# A nanobody against coenzyme PQQ synthesis D

The starting design is a 115-residue nanobody modelled against coenzyme PQQ synthesis D from Desulfovibrionaceae, lying across a strand, a loop and neighbouring helices.

Target sequence: MKLFKKKTKIAAPADRHAALAFVPVIPEGIRQSHETGGCVRLHYAAAPGRLAALVRGAAPVPRTLELDELGTAVWMLIDGRRPVSGIAQALAQRYKLHQSEAELSVSAFLRQLGRRGLIVLREP

Starting nanobody: QVQLQESGGGLVQAGGSLRLSCAASGSISDADFITWYRQAPGKQREWVATMTIEGVVSYASSVEGRFTLSRDNAKNTVYLQMNSLKPEDTAVYYCNLRIKGQNYWGQGTQVTVSS

Numbering runs sequentially along each chain, without an antibody scheme. All structures and effects here are computed, and none has been confirmed by experiment.

The binder's CDR1 meets target Gly38, Glu69, Thr72 and Arg94, while CDR2 reaches Gln32, His34, Met76 and Arg94. Binder Arg98 in CDR3 pairs with target Glu69, and framework residues Tyr37, Trp47 and Trp105 line the target stretch from Gln32 to Gly37. Each step edits the parent sequence, meaning the best binder so far.

## CDR1 and its surroundings

Q: Ser29 makes no lasting contact with the target. Does the Ser29Asp variant hold on as well as before?

A: Yes, about as well, the prediction says. Asp29 also finds no steady partner, so its charge probably matters little. The parent sequence stays.

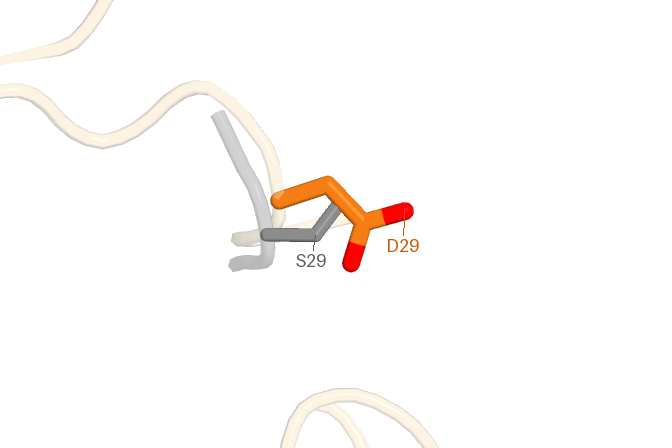
Ser29Asp, with no target residue near enough to draw; close-ups show old side chains in gray, new ones in orange and target residues in blue. The close-ups each come from a single predicted structure, whose polar contacts are dashed; some don't hold up in repeat predictions, and the text doesn't count them.

Q: Thr35 only grazes target Gly38. What is the binding outcome of Thr35Ala?

A: A large predicted reduction, with no reliable pose. So faint a contact hardly explains this; threonine may support the binder's own structure.

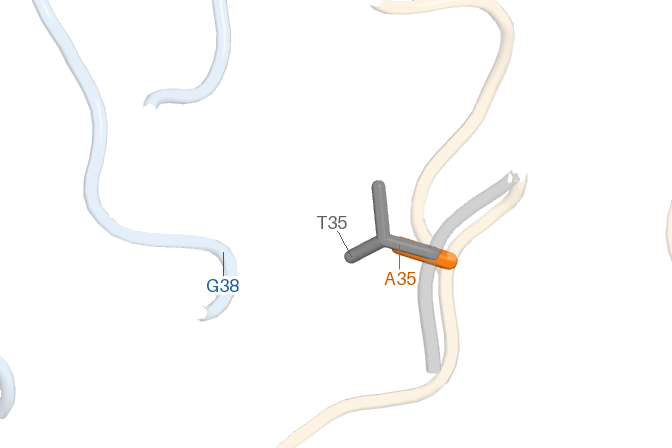
Thr35Ala beside target Gly38, overlaid on the parent's pose.

Q: Does Thr35Ile, at that same spot by target Gly38, help or harm binding?

A: It harms predicted binding severely, again leaving the pose uncertain. Isoleucine keeps threonine's branching, so the two substitutions suggest a need for the hydroxyl or for threonine's exact size.

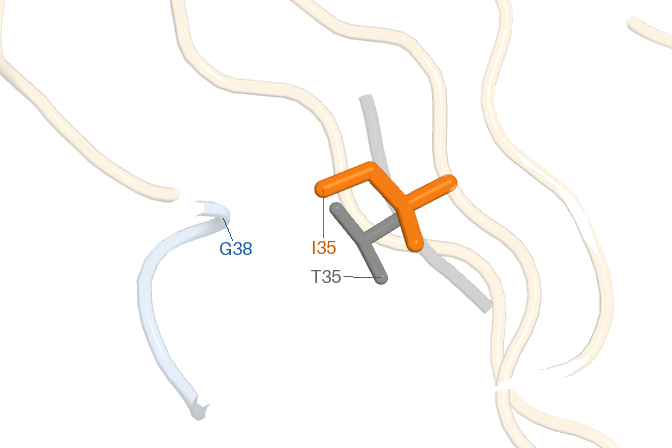
Thr35Ile beside target Gly38.

## CDR2 against His34 and Met76

Q: Val56 rests on target Met76. What does Val56Met do to affinity?

A: It raises predicted affinity and enters the parent sequence. Met56 still rests on target Met76, and its longer, flexible side chain probably fits that nonpolar surface more closely.

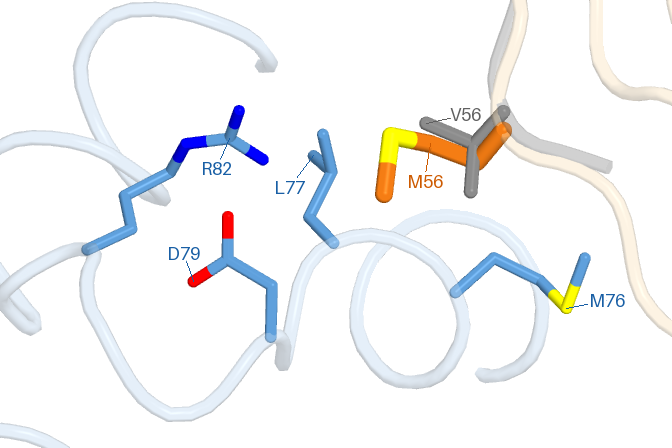
Val56Met with target Met76, Leu77, Asp79 and Arg82.

Q: Thr50 now both touches and hydrogen-bonds to target His34. Is Thr50Phe deleterious?

A: Yes, strongly so in the model, which cannot place the binder with confidence. The ring is probably too bulky for this space.

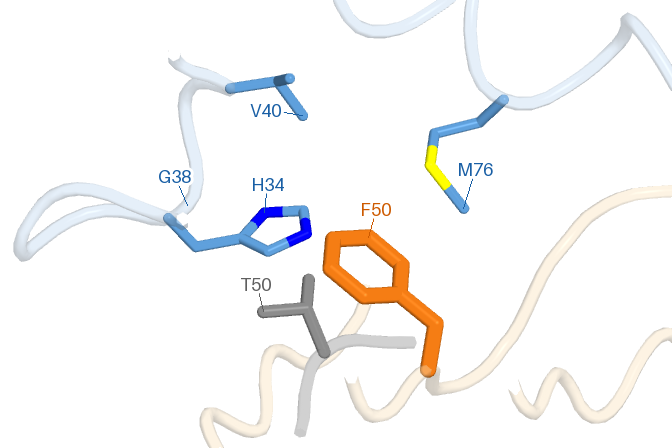
Thr50Phe with target His34, Gly38, Val40 and Met76.

Q: Ser58 hydrogen-bonds to target Gln32 and touches Met76. Does Ser58Gln hold on as well?

A: Yes, and it is predicted to hold better, so Gln58 is carried forward. It keeps both contacts and adds a hydrogen bond to target His34, plausibly through its longer reach.

Nearby contacts shift too. Binder Phe33, Ile53 and Met56 gain target Cys39, Tyr95 and Leu77, respectively. Binder Asp32 loses its salt bridge to target Arg94, Trp47 its contact with Ser33, and Thr50 its hydrogen bond to His34.

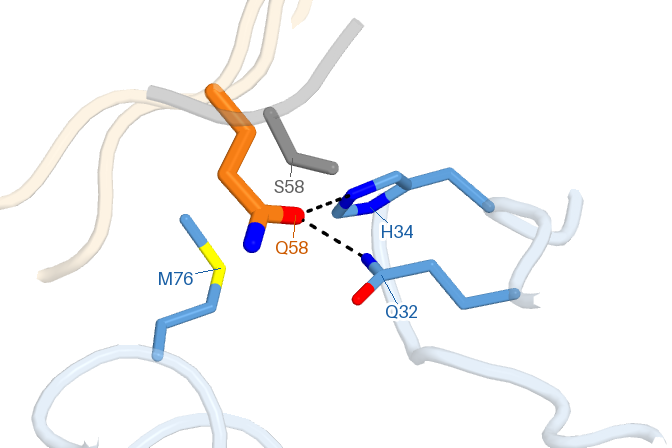
Ser58Gln with target Gln32, His34 and Met76.

## CDR3 and CDR1 around Gly37 and Glu69

Q: Arg98 lies against target Gly37 and forms a salt bridge with Glu69. What is the outcome of Arg98His?

A: A steep fall in predicted binding, with no dependable pose. Histidine is shorter and mostly uncharged, so it probably cannot replace arginine beside this acidic residue.

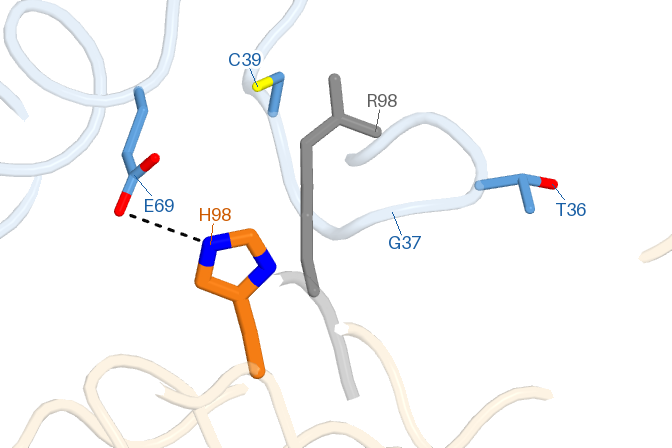
Arg98His with target Thr36, Gly37, Cys39 and Glu69.

Q: Asp32 presses against target Glu69 despite their like charges, and Gly101 just brushes it. Do Asp32Phe and Gly101Tyr together help or harm?

A: They do great harm to predicted binding. Both rings contact target Glu69, and Phe32 also reaches Tyr95. Crowding a carboxylate with rings may be costly, but neither edit is tested alone.

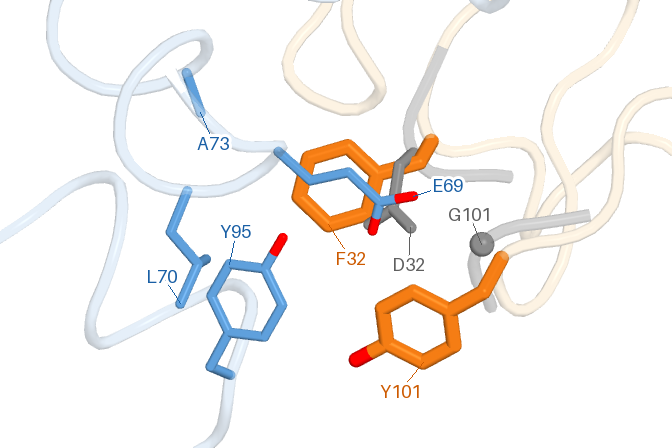
Asp32Phe and Gly101Tyr with target Glu69, Leu70, Ala73 and Tyr95.

Q: Phe33 nestles among target Gly37, Gly38, Cys39, Glu69 and Thr72, while Thr52 touches Met76. What do Phe33Ser and Thr52Ile do to affinity?

A: They lower predicted affinity sharply, and no clear pose emerges. Removing the ring could leave a cavity and isoleucine could crowd target Met76; this step cannot separate the two.

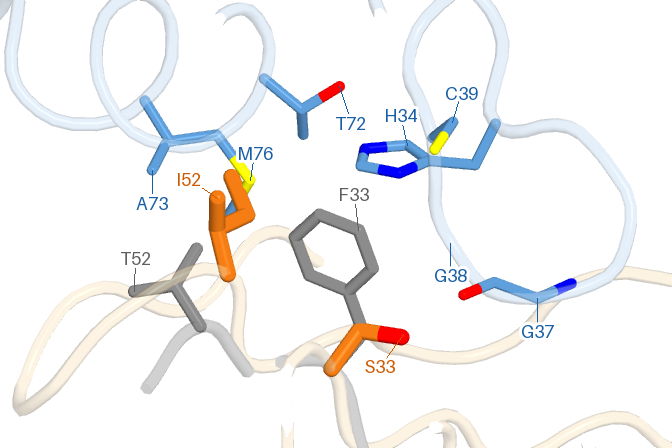
Phe33Ser and Thr52Ile overlaid on the parent's pose, with target residues including Gly38, Thr72 and Met76.

Q: Asn96 lightly skims target Gly37. Is Asn96Thr deleterious?

A: Yes, it is predicted to weaken binding. Thr96 has no steady target contact. The lost contact is small, so an effect on CDR3's shape is also possible.

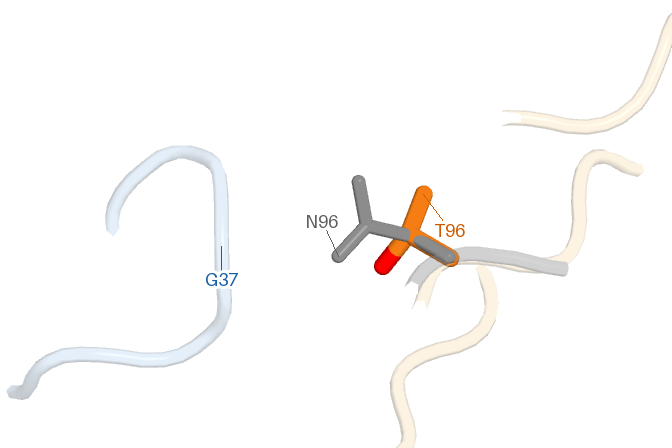
Asn96Thr beside target Gly37.

## CDR2 and neighbouring loops along the helices and strand

Q: Met56 covers target Met76 and Leu77, while Val57 scarcely reaches Met76. With Met56Pro and Val57Ile, does the binder hold on as well?

A: No, it is predicted to hold far less well, without a convincing pose. Proline removes the long side chain and constrains the backbone, making it a suspect, though this pair alone cannot assign blame.

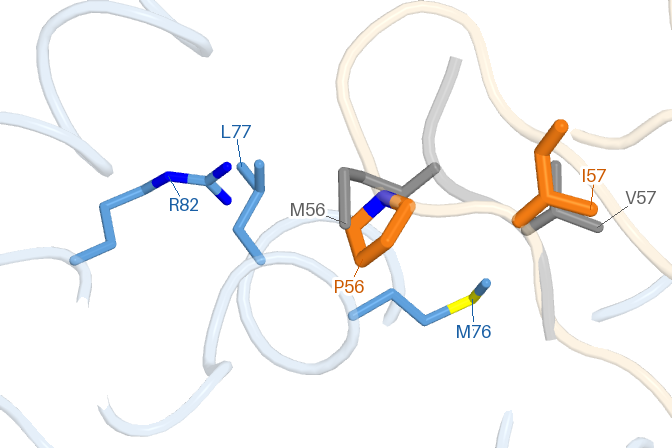
Met56Pro and Val57Ile overlaid on the parent's pose, with target Met76, Leu77 and Arg82.

Q: Phe33 sits between the target's Gly37 to Cys39 stretch and its Glu69 and Thr72. What is the outcome of Phe33Tyr?

A: A large predicted reduction, and the pose becomes unreliable. Only a hydroxyl is added, which suggests a snug site with little room for a polar tip.

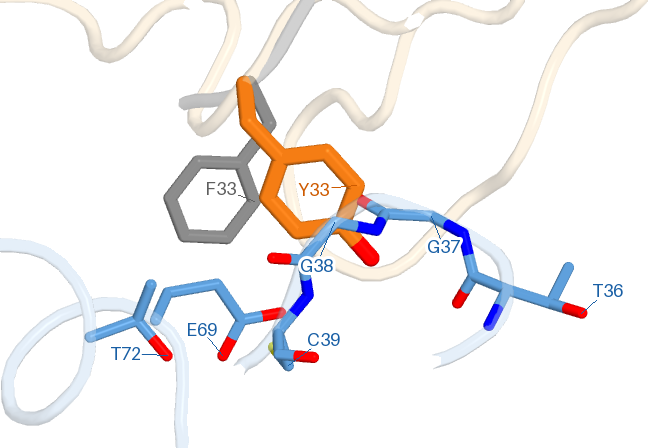
Phe33Tyr overlaid on the parent's pose, with target residues including Gly38, Glu69 and Thr72.

Q: Val57 is at the fringe of target Met76. Does Val57Ile alone help or harm?

A: Neither, really: predicted binding is about the same, and the parent sequence stays. Ile57 remains just as peripheral. This points to Met56Pro as the main cause of the earlier pair's loss.

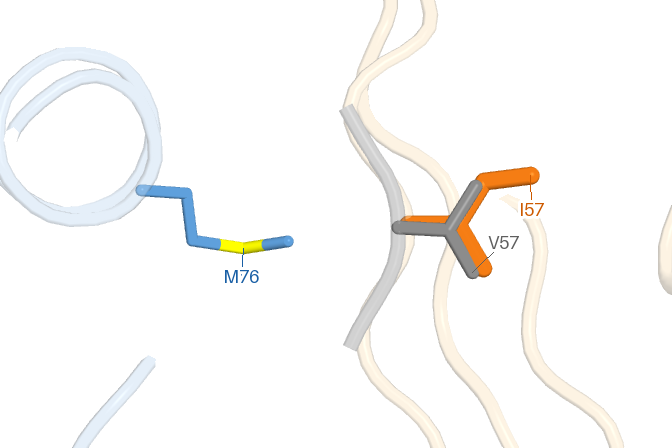
Val57Ile beside target Met76.

Q: Ile53 leans on target Tyr95, and Val57 grazes Met76. What do Ile53Thr and Val57Leu do to affinity?

A: They lower predicted affinity greatly, and the binder shifts. Thr53 only brushes target Arg31, and Leu57 has no steady contact. Binder Thr50 regains its hydrogen bond to target His34, while Phe33 loses Cys39. Lost packing on target Tyr95 may contribute, but either edit could be responsible.

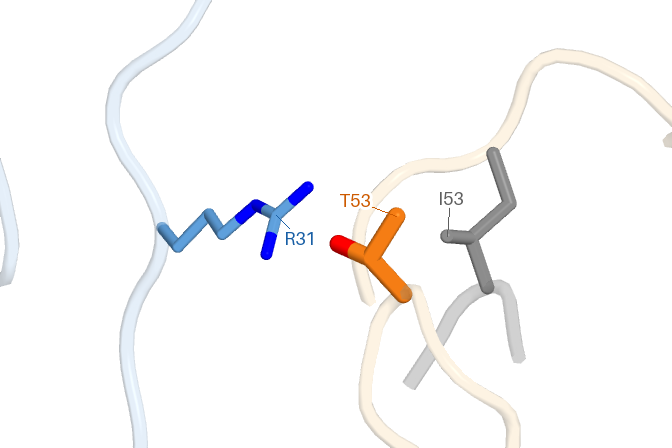
Ile53Thr beside target Arg31, with the parent overlaid on the variant's pose.

Q: Gln58 hydrogen-bonds to target Gln32 and His34 and touches Met76, while Asn103 skims Thr36 and Gly37. Are Gln58Pro and Asn103Asp together deleterious?

A: Yes, severely so in the prediction, which gives no trustworthy pose. Proline cannot make glutamine's hydrogen bonds, although the new charge at binder position 103 may also matter.

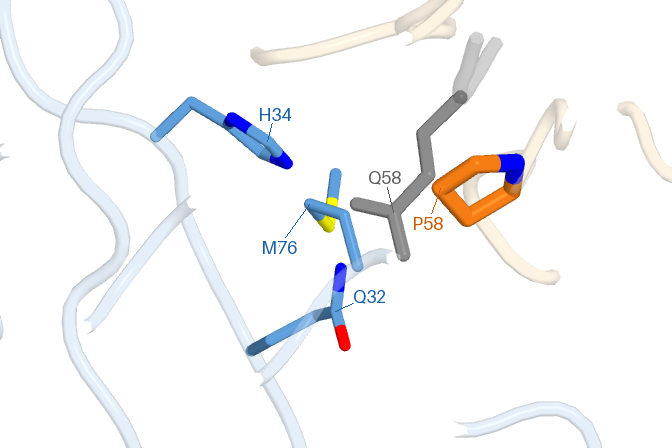
Gln58Pro with target Gln32, His34 and Met76.

Q: Phe33 spans target Gly37 to Cys39, Glu69 and Thr72. Does Phe33Ser on its own hold on as well?

A: No, it is predicted to hold less well. The binder adopts a different pose, with Ser33 just reaching target Gln32, so the ring probably anchors the original one. The loss is milder than with Thr52Ile added, suggesting that edit carries its own cost.

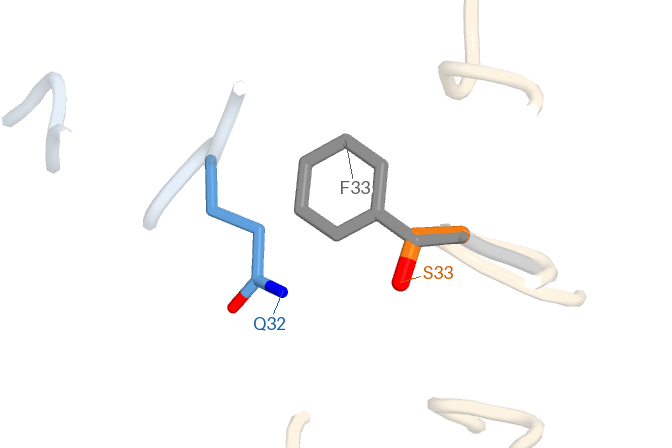
Phe33Ser beside target Gln32, with the parent overlaid on the variant's pose.

Q: Thr52 touches target Met76, and Ile53 touches Tyr95. What is the outcome of Thr52Ser with Ile53Arg?

A: A predicted improvement, and both edits are kept. Ser52 stays on target Met76, while Arg53 lies against target Arg94 despite their like charges. Binder Asp32 recovers its salt bridge to target Arg94, Phe33 trades Cys39 for Met76, and Tyr37 gains a hydrogen bond to the Thr36 backbone.

Serine may make room for closer packing, and nearby acidic residues may offset the repulsion between arginines. Neither edit can be credited alone.

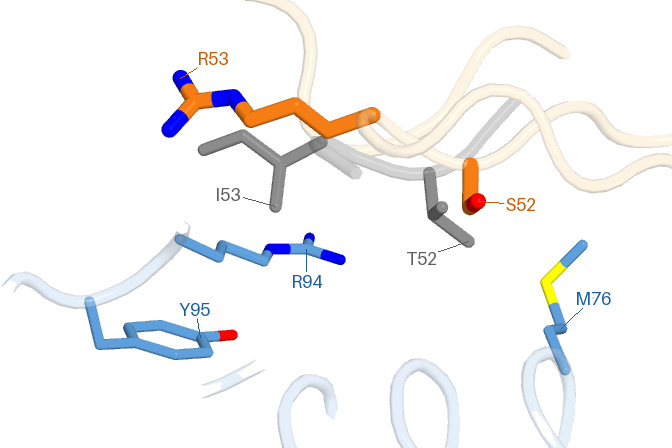
Thr52Ser and Ile53Arg with target Met76, Arg94 and Tyr95.

## The whole interface

The best design carries Thr52Ser, Ile53Arg, Val56Met and Ser58Gln. It is predicted to bind far better than the start, with a confidently modelled interface.

Final nanobody: QVQLQESGGGLVQAGGSLRLSCAASGSISDADFITWYRQAPGKQREWVATMSREGMVQYASSVEGRFTLSRDNAKNTVYLQMNSLKPEDTAVYYCNLRIKGQNYWGQGTQVTVSS

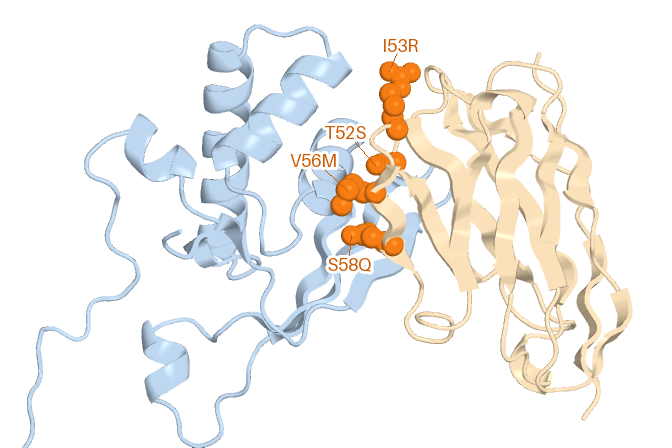
The final complex, with the target in pale blue, the binder in pale orange and changed side chains as orange spheres.

The predictions favor close packing around target Met76, with methionine at binder position 56 and small polar residues at 50 and 52. They favor phenylalanine at 33, against target Gly38, Glu69, Thr72 and Met76, and glutamine at 58 to reach target Gln32 and His34. Binder Tyr37 hydrogen-bonds to the target backbone from His34 to Thr36, flanked by Trp47 and Trp105.

Target Arg94 pairs with binder Asp32 and Glu54, with Arg53 alongside. Binder Thr35, Asn96 and Arg98 are worth keeping, although Arg98 ends up contacting target Gly37 without its earlier salt bridge. Asp29 and Ile57 are tolerated in the binder but bring no predicted gain.

The predictions argue against a ring at binder position 50, serine or tyrosine at 33, and paired aromatics at 32 and 101. Prolines at 56 and 58 also look risky, though each is tested only alongside another edit.